# Point mutations in a minibinder against a TfoX N-terminal domain-containing protein

The target is a TfoX N-terminal domain-containing protein from Archaea, and the binder is an 85-residue minibinder.

Target: MPSGANSLEKVRSVLPEITARKMMGEYLLYMDGILFGGIYDDRLLLKITKASSTMLKEYDSALPYDGGGEMILFSEPYDEELLKKVVMAMVPELRK
Starting design: SKLKLLRKLKRATKKALRLIKKAVKADRAGKPDPKAFKKAKNAFFDFWHAYVDAKARGLIKVNLDKYDLENLTAEEMYEIVALVA

Every structure and binding outcome below was computed from modeled complexes of target and binder; none was measured.

## 1. H49Q + L69R

This mutant combined H49Q, in the binder's second helix, with L69R, in the loop before its third helix. It ranked far worse than the starting design, which stayed the current lead. In the lead, H49 hydrogen-bonded to target Y40 and lay against target Y65. L69 sat on target R21 and M23 and paired backbone to backbone with M24. The mutant could not be placed reliably on the target, so its new contacts can't be read. One likely problem is that R69 brought a positive charge up to R21, which is also positive, but the pair doesn't show which mutation did the damage.

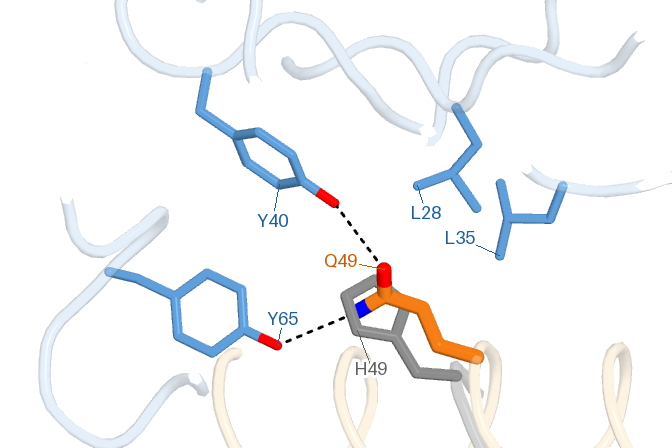
Close-up of H49Q, with the old side chain in gray, the new one in orange and target residues L28, L35, Y40 and Y65 in blue. The close-ups each come from a single predicted structure, whose polar contacts are dashed; a bond that most other predictions lack is treated as absent in the text.

## 2. D46N + E70V

Here D46N, in helix 2, was paired with E70V, in the loop next to L69. The mutant came out ahead in the prediction and became the current lead. D46 had hydrogen-bonded to target Y65 and rested against it. N46 kept both contacts and added a hydrogen bond from its own backbone to Y65. E70 gave up its salt bridge with target K22, yet V70 still touched K22 and kept its backbone pairing with M24. Perhaps a neutral side chain suits the spot beside Y65 better than an acid does, but the two mutations were not separated.

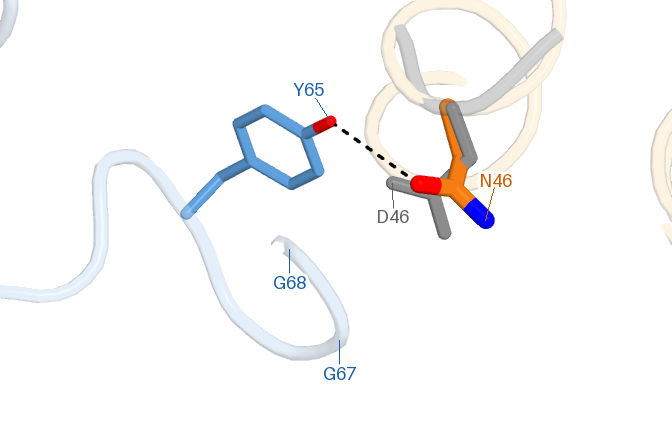
Close-up of D46N with target residues Y65, G67 and G68.

## 3. L5A + V70E

L5A, in helix 1, came with V70E, which put the original glutamate back in the loop. The pair was expected to be a weaker binder than the current lead, which was kept. L5 had no steady contact with the target before or after. E70 regained the salt bridge with target K22 but lost the backbone pairing with M24. Further away, binder D53 lost its salt bridge with target K47, and R57 lost a hydrogen bond to the backbone of L94. The recovered charge pair apparently did not make up for these losses, though L5A may also have played a part.

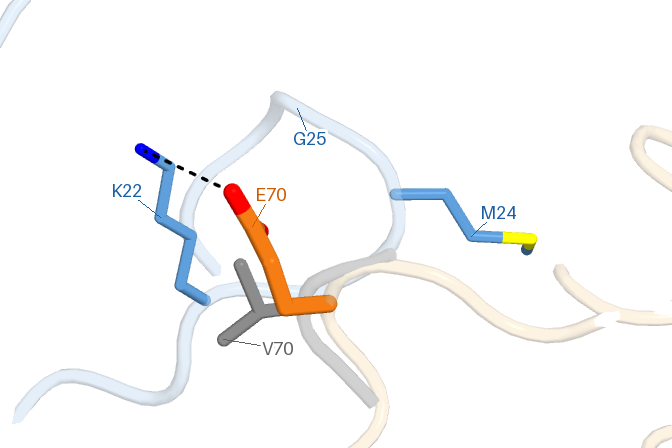
Close-up of V70E with target residues K22, M24 and G25.

## 4. H49S + N63D

H49S, in helix 2, was joined by N63D, in the loop after it. The mutant ranked level with the current lead, so the lead was unchanged. H49 had hydrogen-bonded to target Y40; the much smaller S49 lost that bond and only grazed target L35 and K47. Residue 63 had no steady contact in either form, while neighboring L64 lost its backbone hydrogen bond to target R21. The prediction seems to put little weight on the H49–Y40 bond.

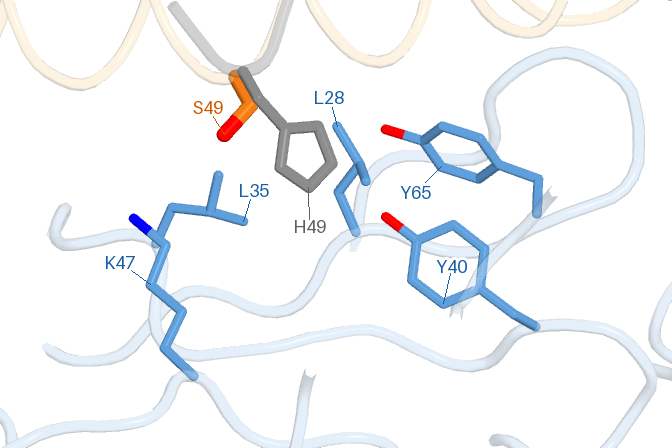
Close-up of H49S with target residues L28, L35, Y40, K47 and Y65.

## 5. L69D

L69D, a single mutation in the binder's loop, was predicted to diminish binding severely, and the current lead stayed in place. L69 had covered target R21 and M23 and paired with the backbone of M24. With D69, the model gave no dependable placement on the target, so there are no new contacts to compare. An aspartate could in principle attract R21, but it is small, charged and poorly suited to covering the greasy side chain of M23, which probably mattered more.

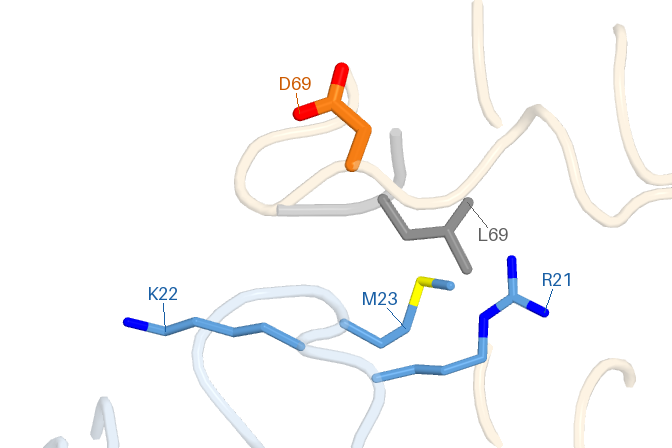
Close-up of L69D with target residues R21, K22 and M23.

## 6. V52A

V52A trimmed a side chain in the middle of helix 2. It was predicted to boost binding by a large margin and became the current lead. V52 had touched target Y30 and L35; A52 kept only the contact with L35. Fewer contacts alongside a much better rank means the contacts don't explain the gain. One possible reading is that the smaller side chain lets the helix sit more comfortably here.

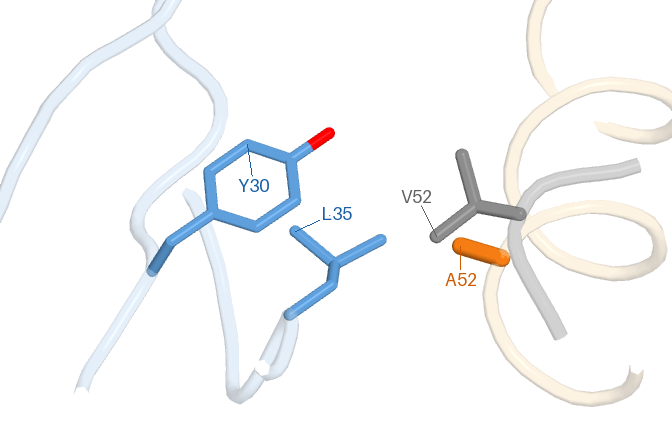
Close-up of V52A with target residues Y30 and L35.

## 7. F45L + R57I

F45L and R57I both changed helix 2, the first near its middle and the second near its end. Together they ranked far worse, and the current lead held. F45 had reached target M23, M24, E26, Y40 and Y65, whereas L45 kept only M23 and Y65. R57 had hydrogen-bonded to the backbone of target L94 and K96; I57 lost those bonds and merely touched R95 and K96. Losing a broad aromatic surface and a polar anchor together plausibly explains the drop, but their shares can't be separated.

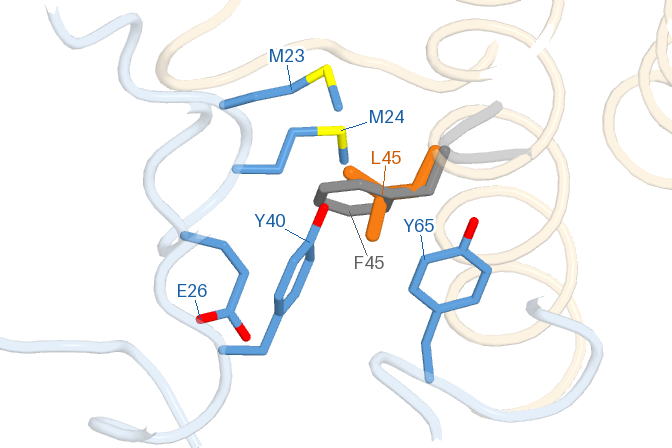
Close-up of F45L with target residues M23, M24, E26, Y40 and Y65.

## 8. H49S

H49S was tried again, this time alone and on the lead carrying A52. There was no real change in predicted rank, and the current lead stayed. The hydrogen bond from H49 to target Y40 disappeared again, leaving S49 with slight contact to target L35 and K47. With no partner mutation to blur the result, this suggests that the bond to Y40 is not essential in the prediction.

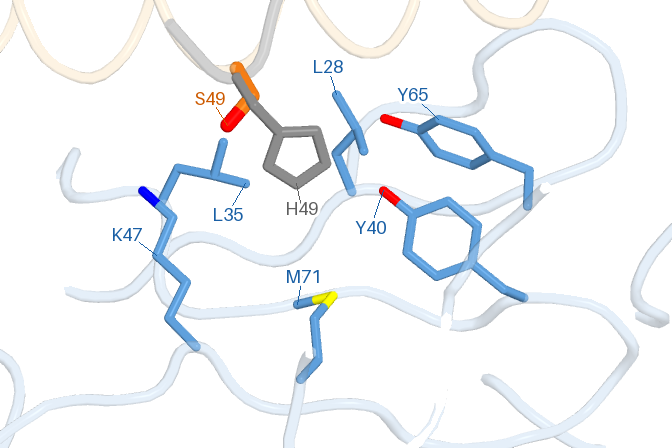
Close-up of H49S with target residues L28, L35, Y40, K47, Y65 and M71.

## 9. D65E

D65E lengthened an acidic side chain in the loop before helix 3. The mutant was expected to bind about as well as the current lead, which was retained. Both D65 and E65 made a backbone hydrogen bond to target R21, and the glutamate added a salt bridge with that arginine. Meanwhile L64 lost its own backbone hydrogen bond to R21, and H49 gained contact with L35. The extra charge pair may simply have been offset by the lost bond.

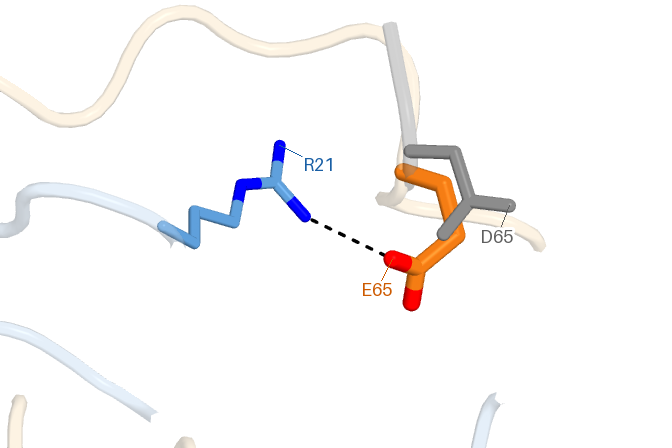
Close-up of D65E with target residue R21.

## 10. A56K

A56K placed a long, charged side chain near the end of helix 2. It came out far behind in the prediction, leaving the current lead as it was. A56 had made only light contact with target I34, L94 and R95. K56 pressed more firmly on G33 and I34, but A52 lost its contact with target L35. More contact at the mutated residue did not help; a likely reason is that a bulky positive charge fits poorly beside greasy I34.

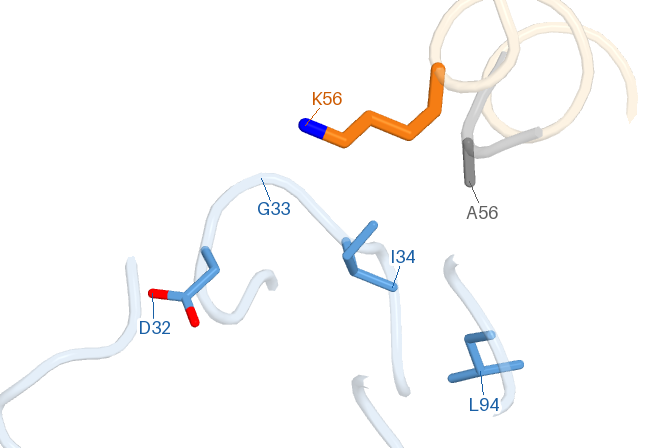
Close-up of A56K with target residues D32, G33, I34 and L94.

## 11. N42M + R57E

N42M, facing the target's Y65–D66 loop, was combined with R57E, near the end of the same helix. The mutant was expected to be a much weaker binder, so the current lead remained. N42 had touched Y65 and hydrogen-bonded to the backbone of D66; M42 touched both residues but lost the bond. E57 lost R57's hydrogen bonds to the backbone of target L94 and K96, keeping only contact with K96. The lost polar contacts at both sites probably hurt, though neither site was tested alone.

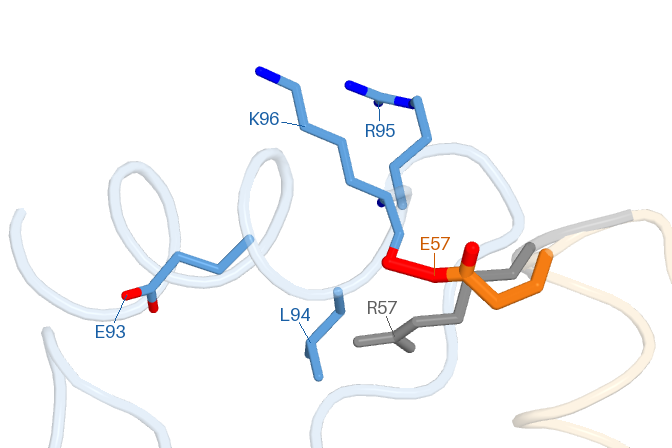
Close-up of R57E with target residues E93, L94, R95 and K96.

## 12. K41I + W48V

K41I and W48V both replaced helix 2 residues that faced the target. The pair ranked far worse, and the current lead was kept. I41 still touched target M24, as K41 had. W48 had covered target R21, M23 and L28 and hydrogen-bonded to Y30, while V48 reached only M23. Contacts to M24 from binder F37 and M77 also vanished. The loss of the tryptophan's large aromatic surface is the likelier cause, but K41I can't be cleared.

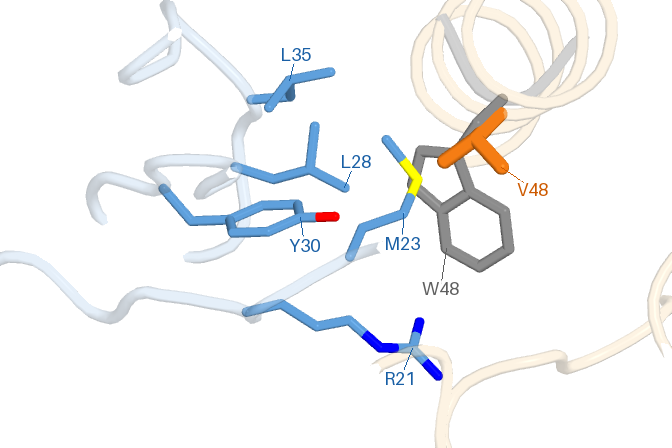
Close-up of W48V with target residues R21, M23, L28, Y30 and L35.

## 13. A56M + R57M

A56M and R57M put two methionines side by side near the end of helix 2. This mutant was predicted to diminish binding, and the current lead stood. M56 leaned on target I34, where A56 had made only light contact. R57 had held the backbone of target L94 and K96 through hydrogen bonds, whereas M57 just brushed R95. Methionine is flexible and greasy but can't replace arginine's polar contacts, which may account for the loss; the added bulk at 56 could also have contributed.

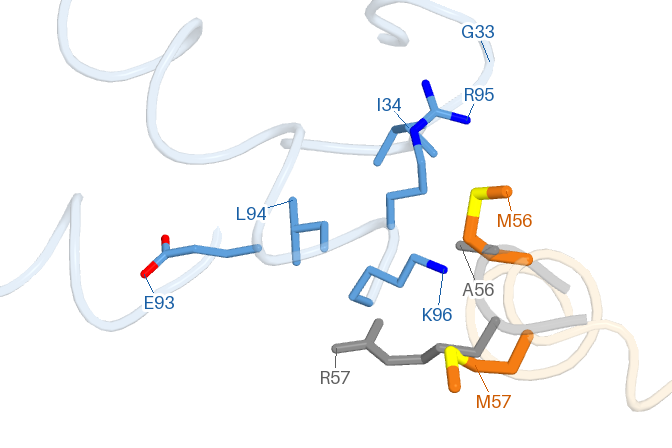
Close-up of A56M and R57M with target residues G33, I34, E93, L94, R95 and K96.

## 14. F44L + A54V

F44L, on the target-facing side of helix 2, was paired with A54V, further along the helix. The mutant ranked better and became the current lead. L44 rested on target M23 just as F44 had, and residue 54 had no steady target contact in either form. The listed contacts therefore don't explain the improvement, and nothing shows which mutation produced it. At least, a smaller greasy side chain at 44 appears compatible with M23.

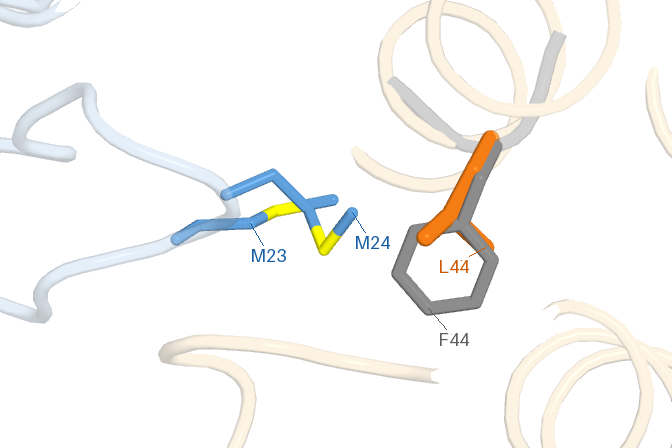
Close-up of F44L with target residues M23 and M24.

## 15. L44Q + D65Q

L44Q, in helix 2, came with D65Q, in the loop. The mutant fell far behind in the prediction, and the current lead was unchanged. Q44 still touched target M23, and Q65 kept the backbone hydrogen bond to R21. Elsewhere, K41 gained a salt bridge with target E26, but N42 and N46 lost hydrogen bonds to the backbone of target D66 and G67. A polar glutamine is probably a poor match for greasy M23, though the paired mutation leaves room for doubt.

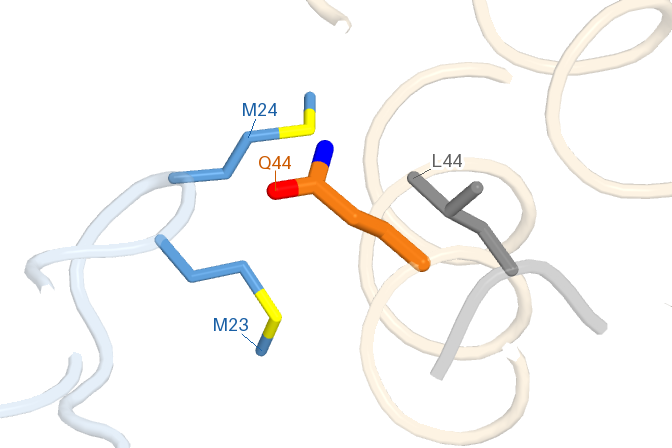
Close-up of L44Q with target residues M23 and M24.

## 16. K66R

K66R swapped one positively charged loop residue for another. It ranked about even with the current lead, which was not replaced. Both K66 and R66 made only passing contact with target R21, while neighboring D65 gained a salt bridge to it. Because the charge was conserved at a residue that hardly meets the target, little change was to be expected.

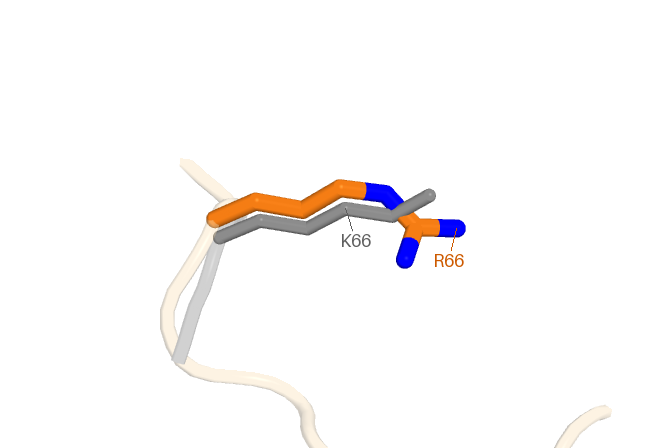
Close-up of K66R, with no target residue close enough to be drawn.

## 17. L69I

L69I exchanged one greasy loop side chain for another of the same size. The prediction showed no meaningful difference, so the current lead stayed. I69 kept every contact of L69: target R21 and M23 through the side chain, and M24 through paired backbones. Similar size and greasiness probably explain why the change was tolerated.

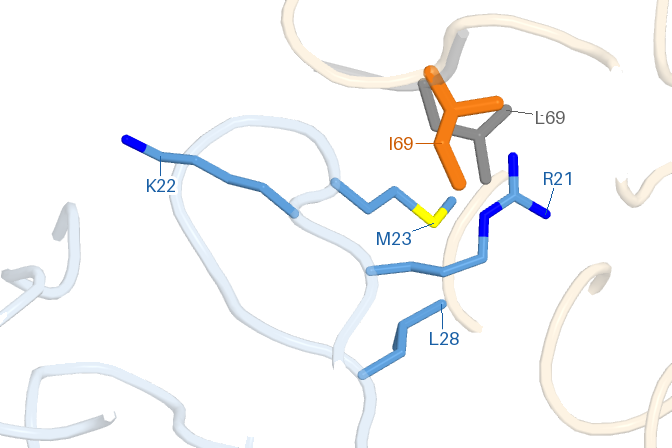
Close-up of L69I with target residues R21, K22, M23 and L28.

## 18. H49S + V70E

H49S and V70E met here for the first time, one in helix 2 and the other in the loop. The mutant was predicted to bind about as well as the current lead, which remained in place. S49 lost the hydrogen bond to target Y40. E70 formed a salt bridge with target K22, and its side chain hydrogen-bonded to the backbone of M24 and G25. On the other side of the ledger, R57 lost its contact with target L94 and a hydrogen bond to the backbone of E93. These gains and losses may roughly cancel.

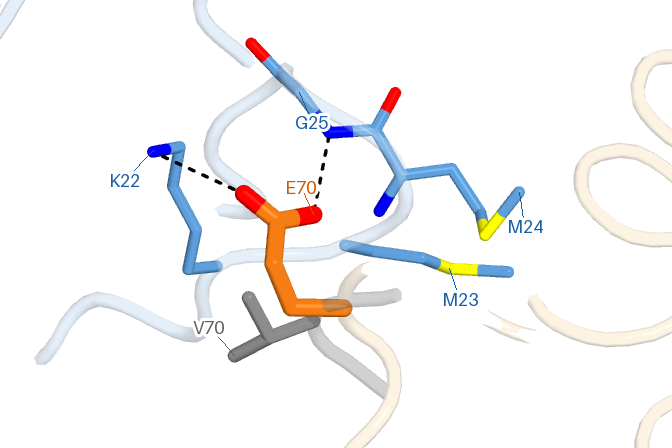
Close-up of V70E with target residues K22, M23, M24 and G25.

## 19. F37M + L69F

F37M, at the start of helix 2, was combined with L69F, in the loop. The mutant ranked far worse, and the current lead was kept. F37 had touched target M24, but M37 made no steady contact. F69 preserved all of L69's listed contacts, although L64 lost its backbone hydrogen bond to R21 and R57 lost contacts with E93 and L94. Losing the aromatic ring at 37 may have hurt, but a bulkier residue 69 can't be ruled out.

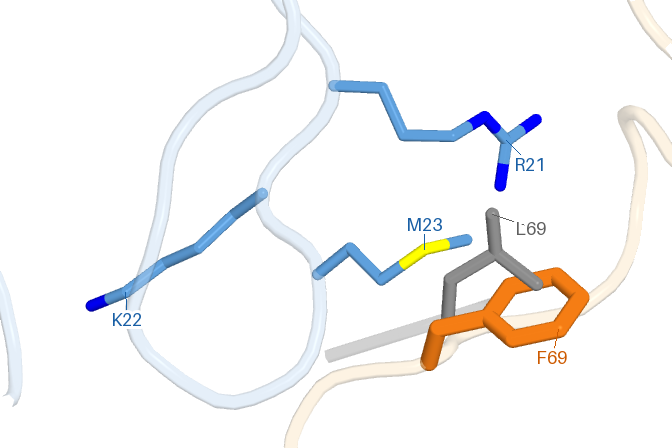
Close-up of L69F with target residues R21, K22 and M23.

## The final design

The best design overall was the F44L + A54V mutant, which also carried D46N, V52A and E70V. It ranked far better than the starting design.

Final design: SKLKLLRKLKRATKKALRLIKKAVKADRAGKPDPKAFKKAKNALFNFWHAYADVKARGLIKVNLDKYDLVNLTAEEMYEIVALVA

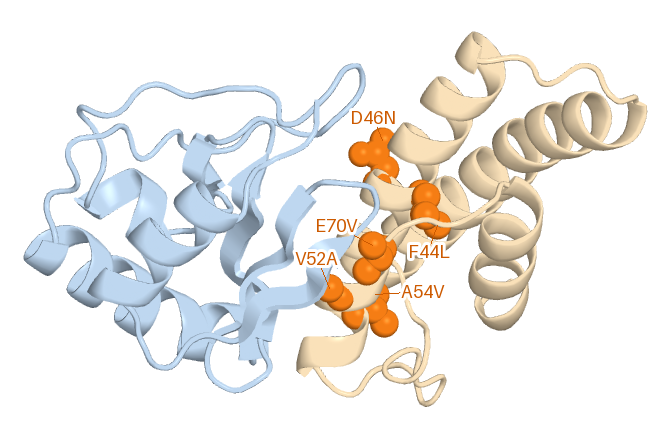
The whole final complex, with the target in pale blue, the binder in pale orange and the side chains that differ from the start as orange spheres.

## What this target wants from a binder

The predictions favor a greasy, partly aromatic helix face over target M23, M24 and L28, carried by F37, L44, F45 and W48. Shrinking F45 or W48, or making residue 44 polar, went with large predicted losses, though always alongside a second mutation. At 69, leucine and isoleucine served equally well against R21 and M23. Aspartate alone was strongly disfavored, and arginine and phenylalanine failed only in pairs.

Polar side chains appear to suit the edges. N42 and N46 reach the target's Y65–G67 loop, and R57 holds the backbone of its C-terminal end. Every replacement of R57 ranked worse, but each came with another mutation. Small residues look best at 52, where alanine alone brought a large gain, and probably at 56, where lysine alone was costly.

Some positions leave more freedom. Serine at 49 made no clear difference, nor did glutamate at 65. At 70, valine arrived with a gain, yet glutamate later ranked level, so a salt bridge to K22 seems optional. The broader lesson is to protect the greasy center and the polar anchors, and not to assume that an added contact improves predicted binding.